Mutations in a minibinder against a PqqD family protein

The target was a PqqD family protein from Phytoactinopolyspora.

Target sequence: MADSVPMADPSVREMEIDGDITLFHAATQTALVLNGTASDVWRLIDGERTLEEIVAALDQAYDADPETVRAGVDSALTQLREHGLLASGNSSISTNTSSGR

Starting binder: SPIAEIRKLLLEIIAEFFEDNPDVIEKLEEHADDDEFFLIVAFVIFQKYLKENGEVDERKYKIASYFSENFPDFDYVDFGDILAAQ

Folding the sequences together gives this model.
């Protein structure tokens, strides 16, 4: 997982209201409201930053233990992924096994 | 139509709460051609700012009942506390 580069699922709709970000993914019927540090993680997800770069940016913004920042980012990404809001990595196309029958 | 009625109630309540911040209504109206997204976002705003804040209002009950009956499998999550303090 050294080069994980999270990316928003391209079908996710988003709208920022009063500093909070509401995300909606119609295919999974999922809505998620992000605020505080969760919204900051989402704002750093651009399909170019690696997990380590996201953690580094938050580490600079928050006076918190770096291990705590990493754990929080991991948790946020896990939840975003579980709700279908992140593009499946490069193996998202169910046919990652070329010879599957 | 029931959807049109609920949209009207949500817009009325949201406009009253954000009276001095018209950007919220304008942003909602940018999605007016997608009924489902509009309703979801408006309902999230309703739940976050309006449902338990302010005065008792029959419109709030009607909105909550509509969503309970028509979106029973809606997966709504509000989270923001990702970093624990050290």
């Amino acid at each position: 997982m050294a080069d994980s580069v999270p990316m928003a699922d391209p079908s996710v709709r988003e709208m920022e209201i009063d500093g909070d970000i509401t995300l909606f993914h119609a295919a999974t019927q999922t809505a998620l409201v992000l605020n505080g540090t969760a919204s900051d993680v989402w704002r750093l997800i651009d399909g170019e930053r690696t997990l380590e770069e996201i953690v580094a940016a938050l580490d600079q913004a928050y006076d918190a233990d770096p291990e705590t920042v990493r754990a929080g980012v991991d948790s946020a990404l896990t939840q975003l992924r579980e709700h279908g809001l992140l593009a499946s990595g490069n193996s998202s196309i169910s046919t990652n096994t070329s010879s599957g029958r | 139509s029931p959807i049109a009625e609920i949209r009207k109630l949500l817009l009325e309540i949201i406009a009253e709460f954000f009276e001095d911040n018209p950007d919220v209504i304008e942003k909602l109206e940018e999605h007016a051609d997608d009924d489902e997204f509009f309703l979801i976002v408006a309902f999230v705003i309703f739940q976050k700012y309006l449902k338990e804040n302010g005065e008792v209002d029959e419109r709030k009950y009607k909105i909550a009942s509509y969503f309970s009956e028509n979106f029973p499998d809606f997966d709504y999550v509000d989270f923001g506390d990702i970093l624990a303090a050290q």

All structures and outcomes here were computed by a predictive model, not measured, and real binding may differ.

1. D75Y with F79Y scored level with the parent, the starting binder. Both positions, in the binder's strand, kept their backbone hydrogen bonds to the target. Y75 packed on target H83 where the aspartate had hydrogen-bonded. Y79 left target L32 but reached A76 and Q79 and hydrogen-bonded to S75, for no net gain.

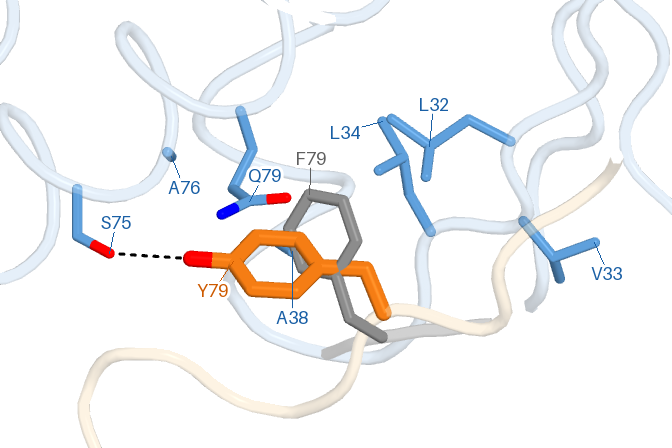
F79Y beside target L32, L34, A38 and S75, with the old side chain gray, the new one orange and target residues blue. Here and below, any dashes link polar atoms that lie close in one sampled model; only those that persist from model to model count as bonds in the text.

2. Y49W with L83I was neither favored nor disfavored by the calculation. Tryptophan, lacking the hydroxyl, gave up the helix 3 hydrogen bond to target D20, which suggested that bond was dispensable. In the binder's tail, isoleucine covered target T37, Y62, V69 and G72 just as leucine had.

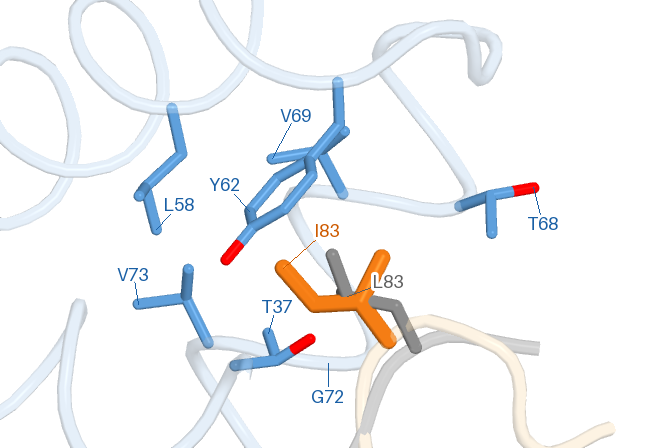
L83I among target T37, Y62, V69 and G72.

3. I40M with F79W left the predicted binding about the same. M40, in helix 3, stayed on target F24 and extended to Q29. W79 kept the phenylalanine's contacts and added target A76, Q79 and L80. This largely hydrophobic pocket evidently had room for a bigger ring, but the extra packing brought no advantage.

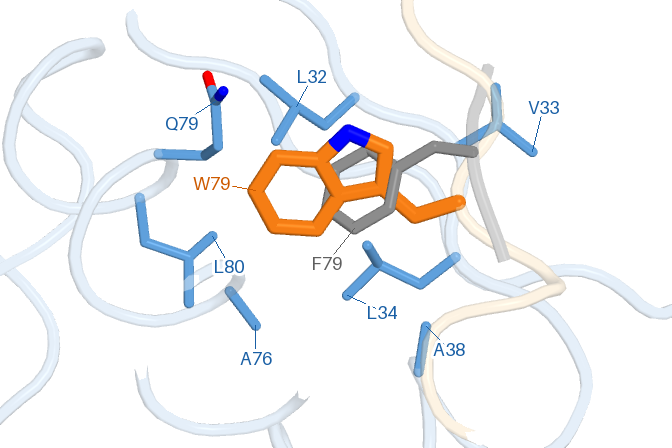
F79W among target L32, L34, A38, A76, Q79 and L80.

4. L28M with F37S was disfavored by the calculation. The model could not place this mutant reliably. In the parent, L28 of helix 2 lay on target M15, while F37 of helix 3 spanned target R13, M15 and F24. Trading that ring for a small polar group was the likelier cause, though neither mutation was tested alone.

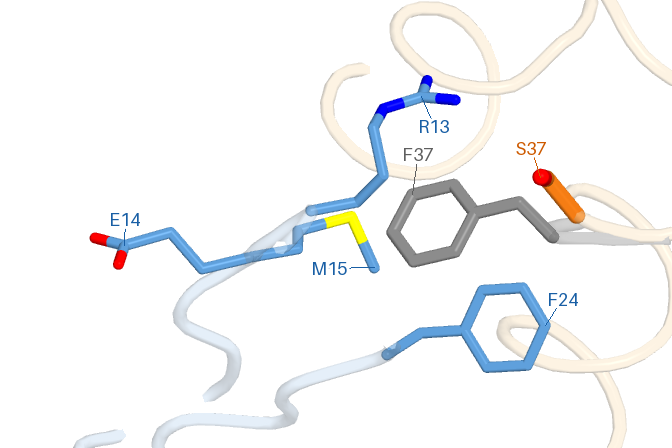
F37S, laid onto the parent's pose, near target R13, M15 and F24.

5. F37D with A84V was expected to be a weaker binder. Again the binding mode was uncertain. A84, in the tail, had made no lasting contact, so suspicion fell on position 37. Aspartate might in principle pair with target R13, but it could not replace a ring against the nonpolar M15 and F24.

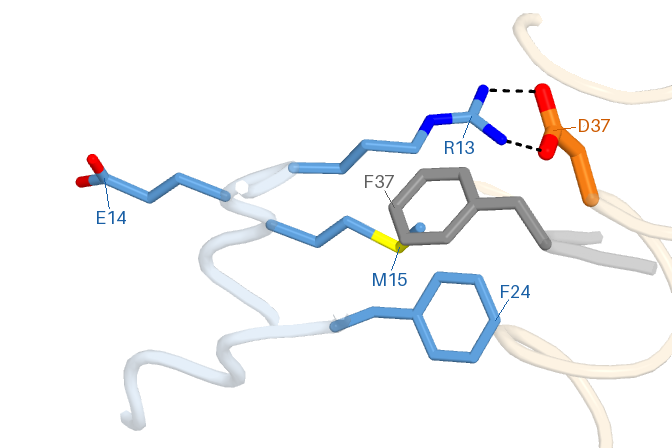
F37D near target R13, E14, M15 and F24.

6. D34Q, I40M and V77I together scored much like the parent. The neutral glutamine, in a binder loop, lost the salt bridge to target R13, apparently at little cost. M40 still packed on target F24. I77, β-branched like valine and similarly suited to a strand, preserved the backbone bonds to target A31 and V33 and the packing on L32 and H83.

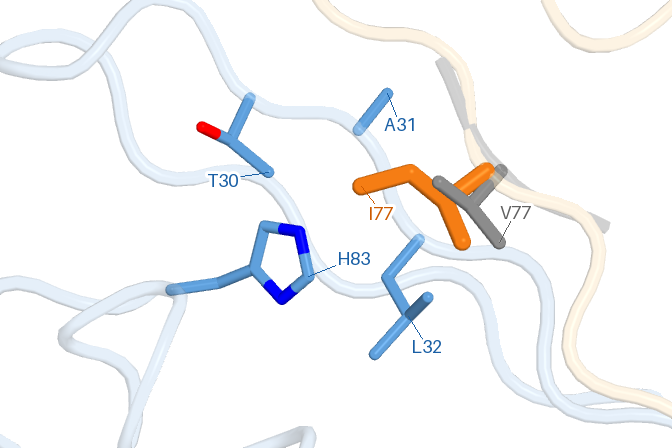
V77I beside target A31, L32 and H83.

7. L28N with D34Y was predicted to bind more weakly. No dependable pose emerged. The mutations removed a leucine from target M15 and the charge that paired with target R13. Since mutant 6 had tolerated losing that salt bridge, a polar asparagine facing methionine, or the bulk of tyrosine, seemed the more plausible problem.

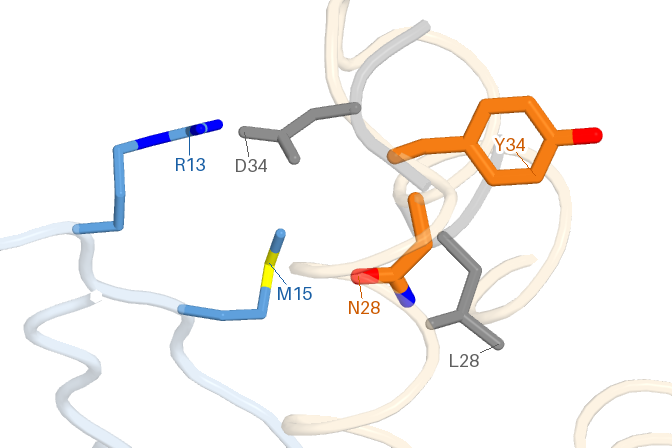
L28N and D34Y near target R13 and M15.

8. S65D with F74V scored above the parent and replaced it. Position 65, in helix 4, had no steady contact in either form. In the loop before the strand, F74 had rested on target A31, whereas V74 lay against F24 and Q29. Binder Y76 moved from target V33 to A31, and binder V41 reached target T22. The smaller residue may have let this edge settle more closely, although D65 could have contributed indirectly.

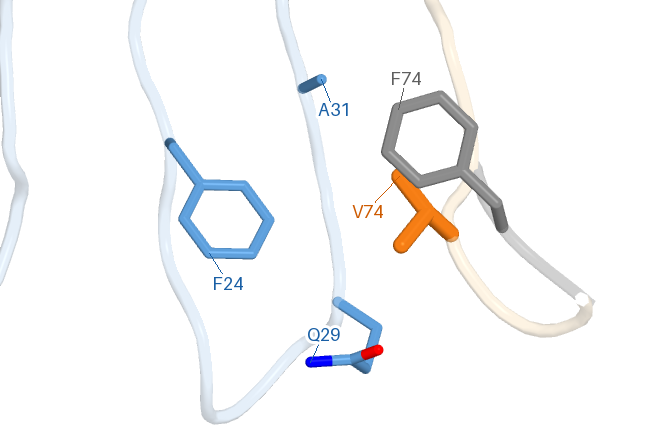
F74V beside target F24, Q29 and A31.

9. E36K with I40Y was strongly disfavored by the calculation. The complex could no longer be modelled with confidence. Both helix 3 residues had packed on target F24. One mutation reversed a charge there, and the other introduced a rigid ring, which may have crowded a site that had accepted flexible methionine.

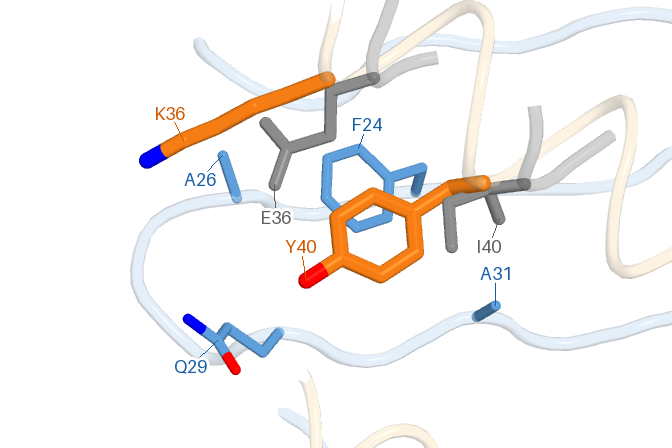
I40Y and E36K near target F24, A26, Q29 and A31.

10. V77S with G80R scored far below the parent. Its placement on the target was unresolved. V77 had paired with the backbone of target A31 and V33 and packed on L32; serine offered less nonpolar surface and less preference for a strand. Binder G80 had sat just off target N35 and A38, where arginine may not have fitted. Either change could have upset the pairing.

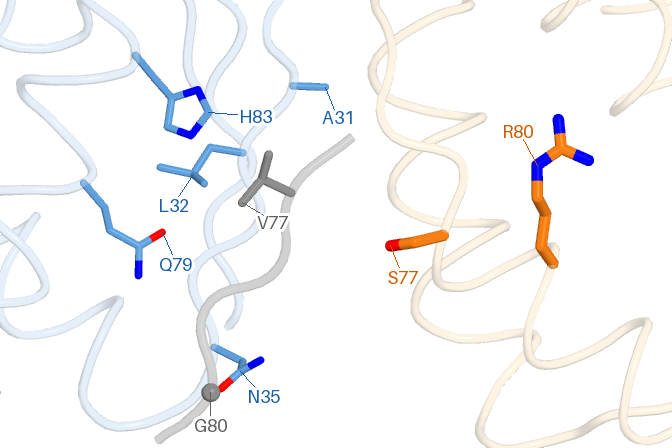
V77S and G80R, laid onto the parent's pose, near target A31, L32, N35 and H83.

11. N21K with L83A made no clear difference to the prediction. The loop asparagine had only grazed target D18, and lysine formed a salt bridge with it. Alanine, meanwhile, gave up the leucine's packing on target T37, Y62 and V69. A gain may have offset a loss, or both may have mattered little.

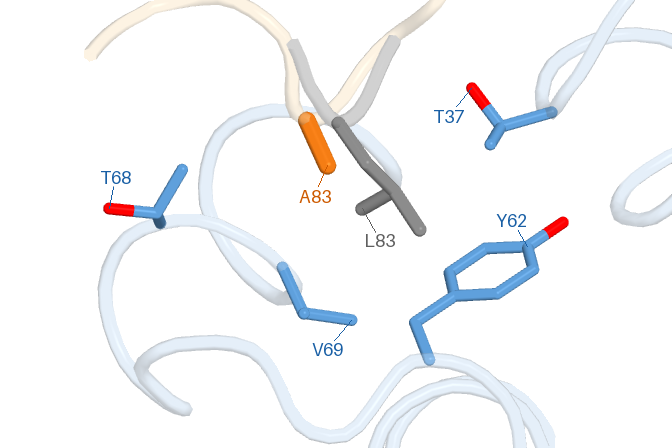
L83A near target T37, Y62, T68 and V69.

12. V24L, D73N and D78S together were predicted to bind more tightly, and the mutant became the parent. L24, in helix 2, packed on target I17 as valine had. N73 remained at the fringe of target Q29, while S78 in the strand settled onto target V33, which aspartate had only brushed. A longer hydrophobe or the removal of negative charges near an acidic target could have helped, but the effects were not separable.

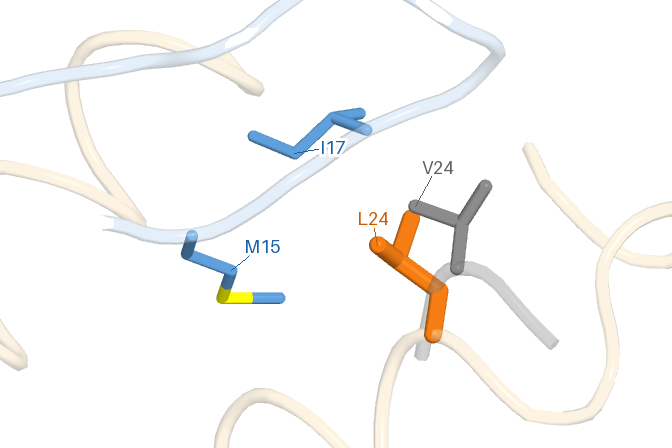
V24L beside target M15 and I17.

13. D34N with F79V was favored by the calculation and was carried forward. N34 gave up the salt bridge to target R13. V79 no longer reached target A38 or L80, but kept L32, L34, A76 and Q79 and the strand pairing. New hydrogen bonds joined target N35 to binder S78 and the V79 backbone, and binder D81 engaged target T37 more fully. Because D34Q had been part of a neutral mutant, a better-seated strand was the more appealing explanation, though unproven.

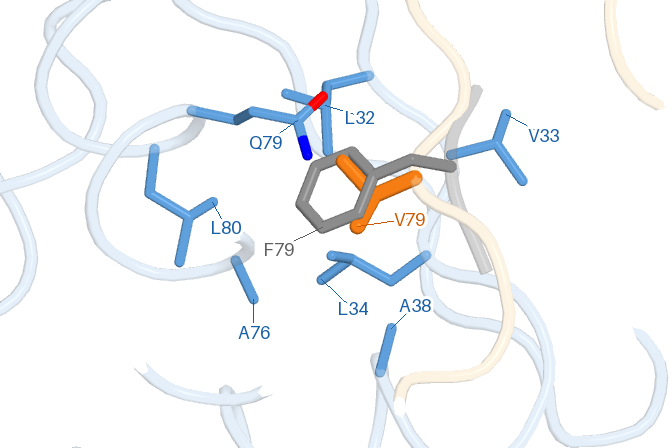
F79V among target L32, L34, A38, A76, Q79 and L80.

14. E36D with V44A was expected to be a much weaker binder. Both mutations shortened helix 3 side chains. D36 kept the charge but lost the packing on target F24 and the hydrogen bond to Q29. A44 left target T22 and only skimmed A31 and V33. Binder L28 also came off target M15. Reach seemed to matter along this face.

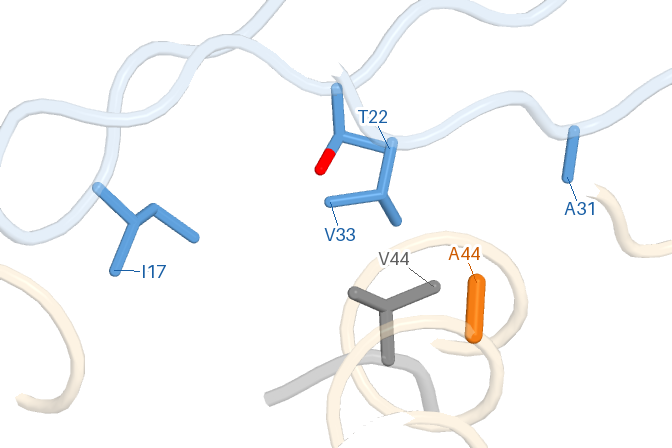
V44A near target I17, T22, A31 and V33.

15. A64F with A84E scored above the parent and took its place. Neither position, in helix 4 and the tail respectively, touched the target consistently before or after. The contacts did not explain the gain; an effect on the binder's own fold was one possibility.

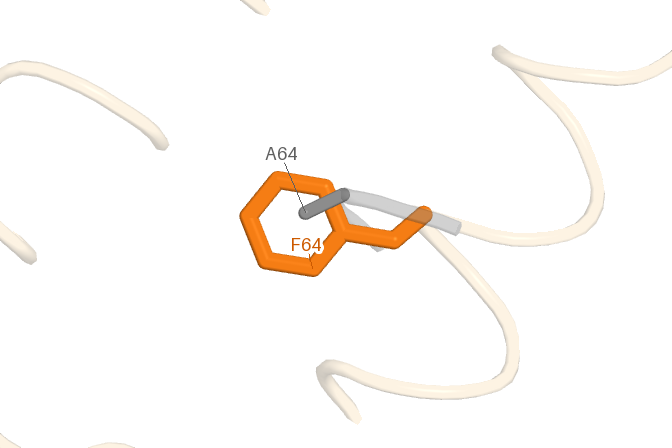
A64F, with no target residue close enough to be drawn.

16. N21L with F37L was disfavored by the calculation. L21 packed on target D18 but could not keep the asparagine's hydrogen bond to it. L37 held target R13, M15 and F24 but lost E14, while binder L28 and E36 lost their contacts. Leucine may have filled the site less well than a flat ring, and placing a hydrophobe against aspartate may have added to the cost.

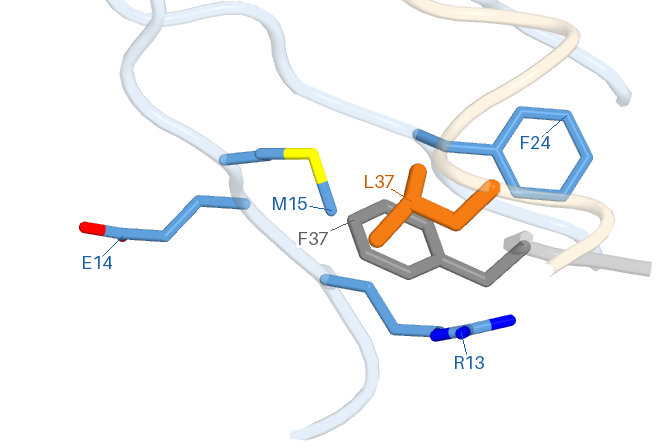
F37L beside target R13, E14, M15 and F24.

17. V41F, V44Y and D81H together were predicted to bind far more weakly. F41 spread from target M15 onto R13, E14, T22 and F24, while binder F37 lost E14 and M15, as though displaced. Y44 shifted from target T22 to I17 and V33. H81, in the tail, lost the aspartate's hydrogen bonds to target T37. The added rings probably overfilled the helix 3 face, though the lost bonds could also have counted.

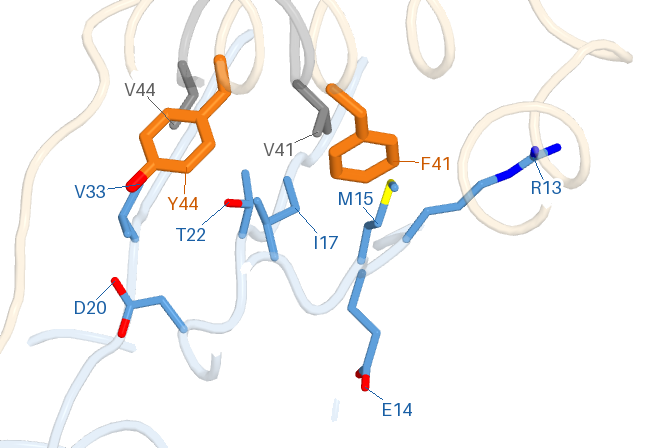
V41F and V44Y among target R13, M15, I17, T22 and V33.

18. K27D, V41A and V74A together scored far below the parent. In helix 2, D27 lost the lysine's packing on target M15 and brought a negative charge near E16. A41 left target M15 for F24, and A74 scarcely reached target Q29. Uncovering M15 from both helices was a plausible cause, but no single mutation could be blamed.

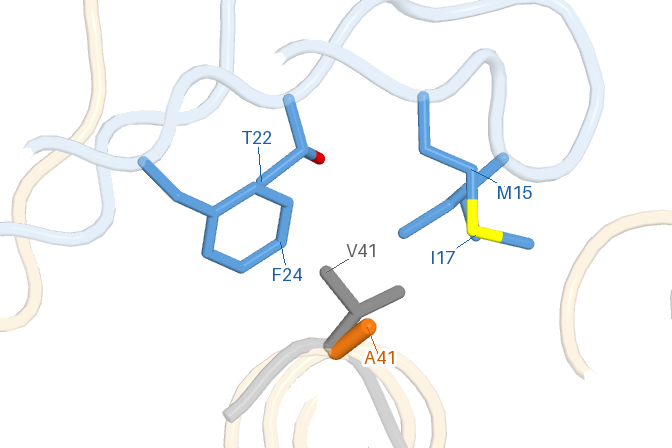
V41A near target M15, I17, T22 and F24.

19. E36K with E52K was expected to be a weaker binder. K36 still packed on target F24 and hydrogen-bonded to Q29, and position 52, further along helix 3, made no steady contact either way. Binder K48 gained a salt bridge to target D20, while binder V44 lost target T22. These shifts did not clearly account for the decline.

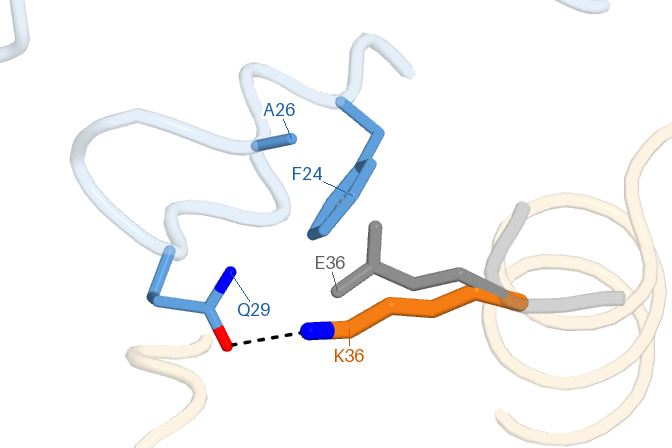
E36K beside target F24, A26 and Q29.

Mutant 15 was the best design overall. It carried V24L, D34N, A64F, S65D, D73N, F74V, D78S, F79V and A84E, had a confidently modelled interface, and scored far above the starting binder.

Final binder: SPIAEIRKLLLEIIAEFFEDNPDLIEKLEEHADNDEFFLIVAFVIFQKYLKENGEVDERKYKIFDYFSENFPNVDYVSVGDILEAQ

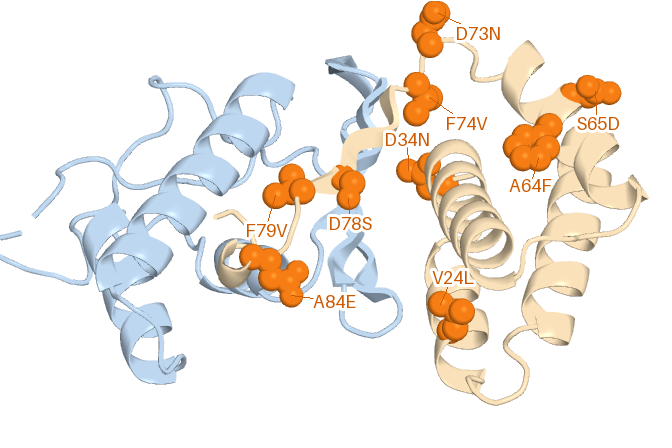
The final complex, with the target pale blue, the binder pale orange and side chains differing from the start as orange spheres.

The predictions favored a binder that covered the target's M15, I17, T22 and F24 with fitted nonpolar side chains and paired a strand with its Q29 to N35 stretch. On the binder's helices, that meant phenylalanine at 37, leucine at 24 and 28, and medium aliphatic residues at 40, 41, 44 and 45. Long side chains at K27 and E36 reached target M15 and F24, respectively. Along the binder's strand, the calculation favored backbone pairing through 75, 77 and 79, with valine or isoleucine at 77, valine at 79, and a compact valine just before the strand at 74. In the tail, D81 and I82 held target T37. Binder position 83 was tolerant, and the salt bridge to target R13 appeared unnecessary.

The changes to avoid, each seen only alongside other mutations, were replacing binder F37, L28 or E36, putting aromatic rings at 40, 41 or 44, trimming 41 or 44 to alanine, and introducing serine at 77 with arginine at 80. Overall, the calculation preferred a close fit to added bulk.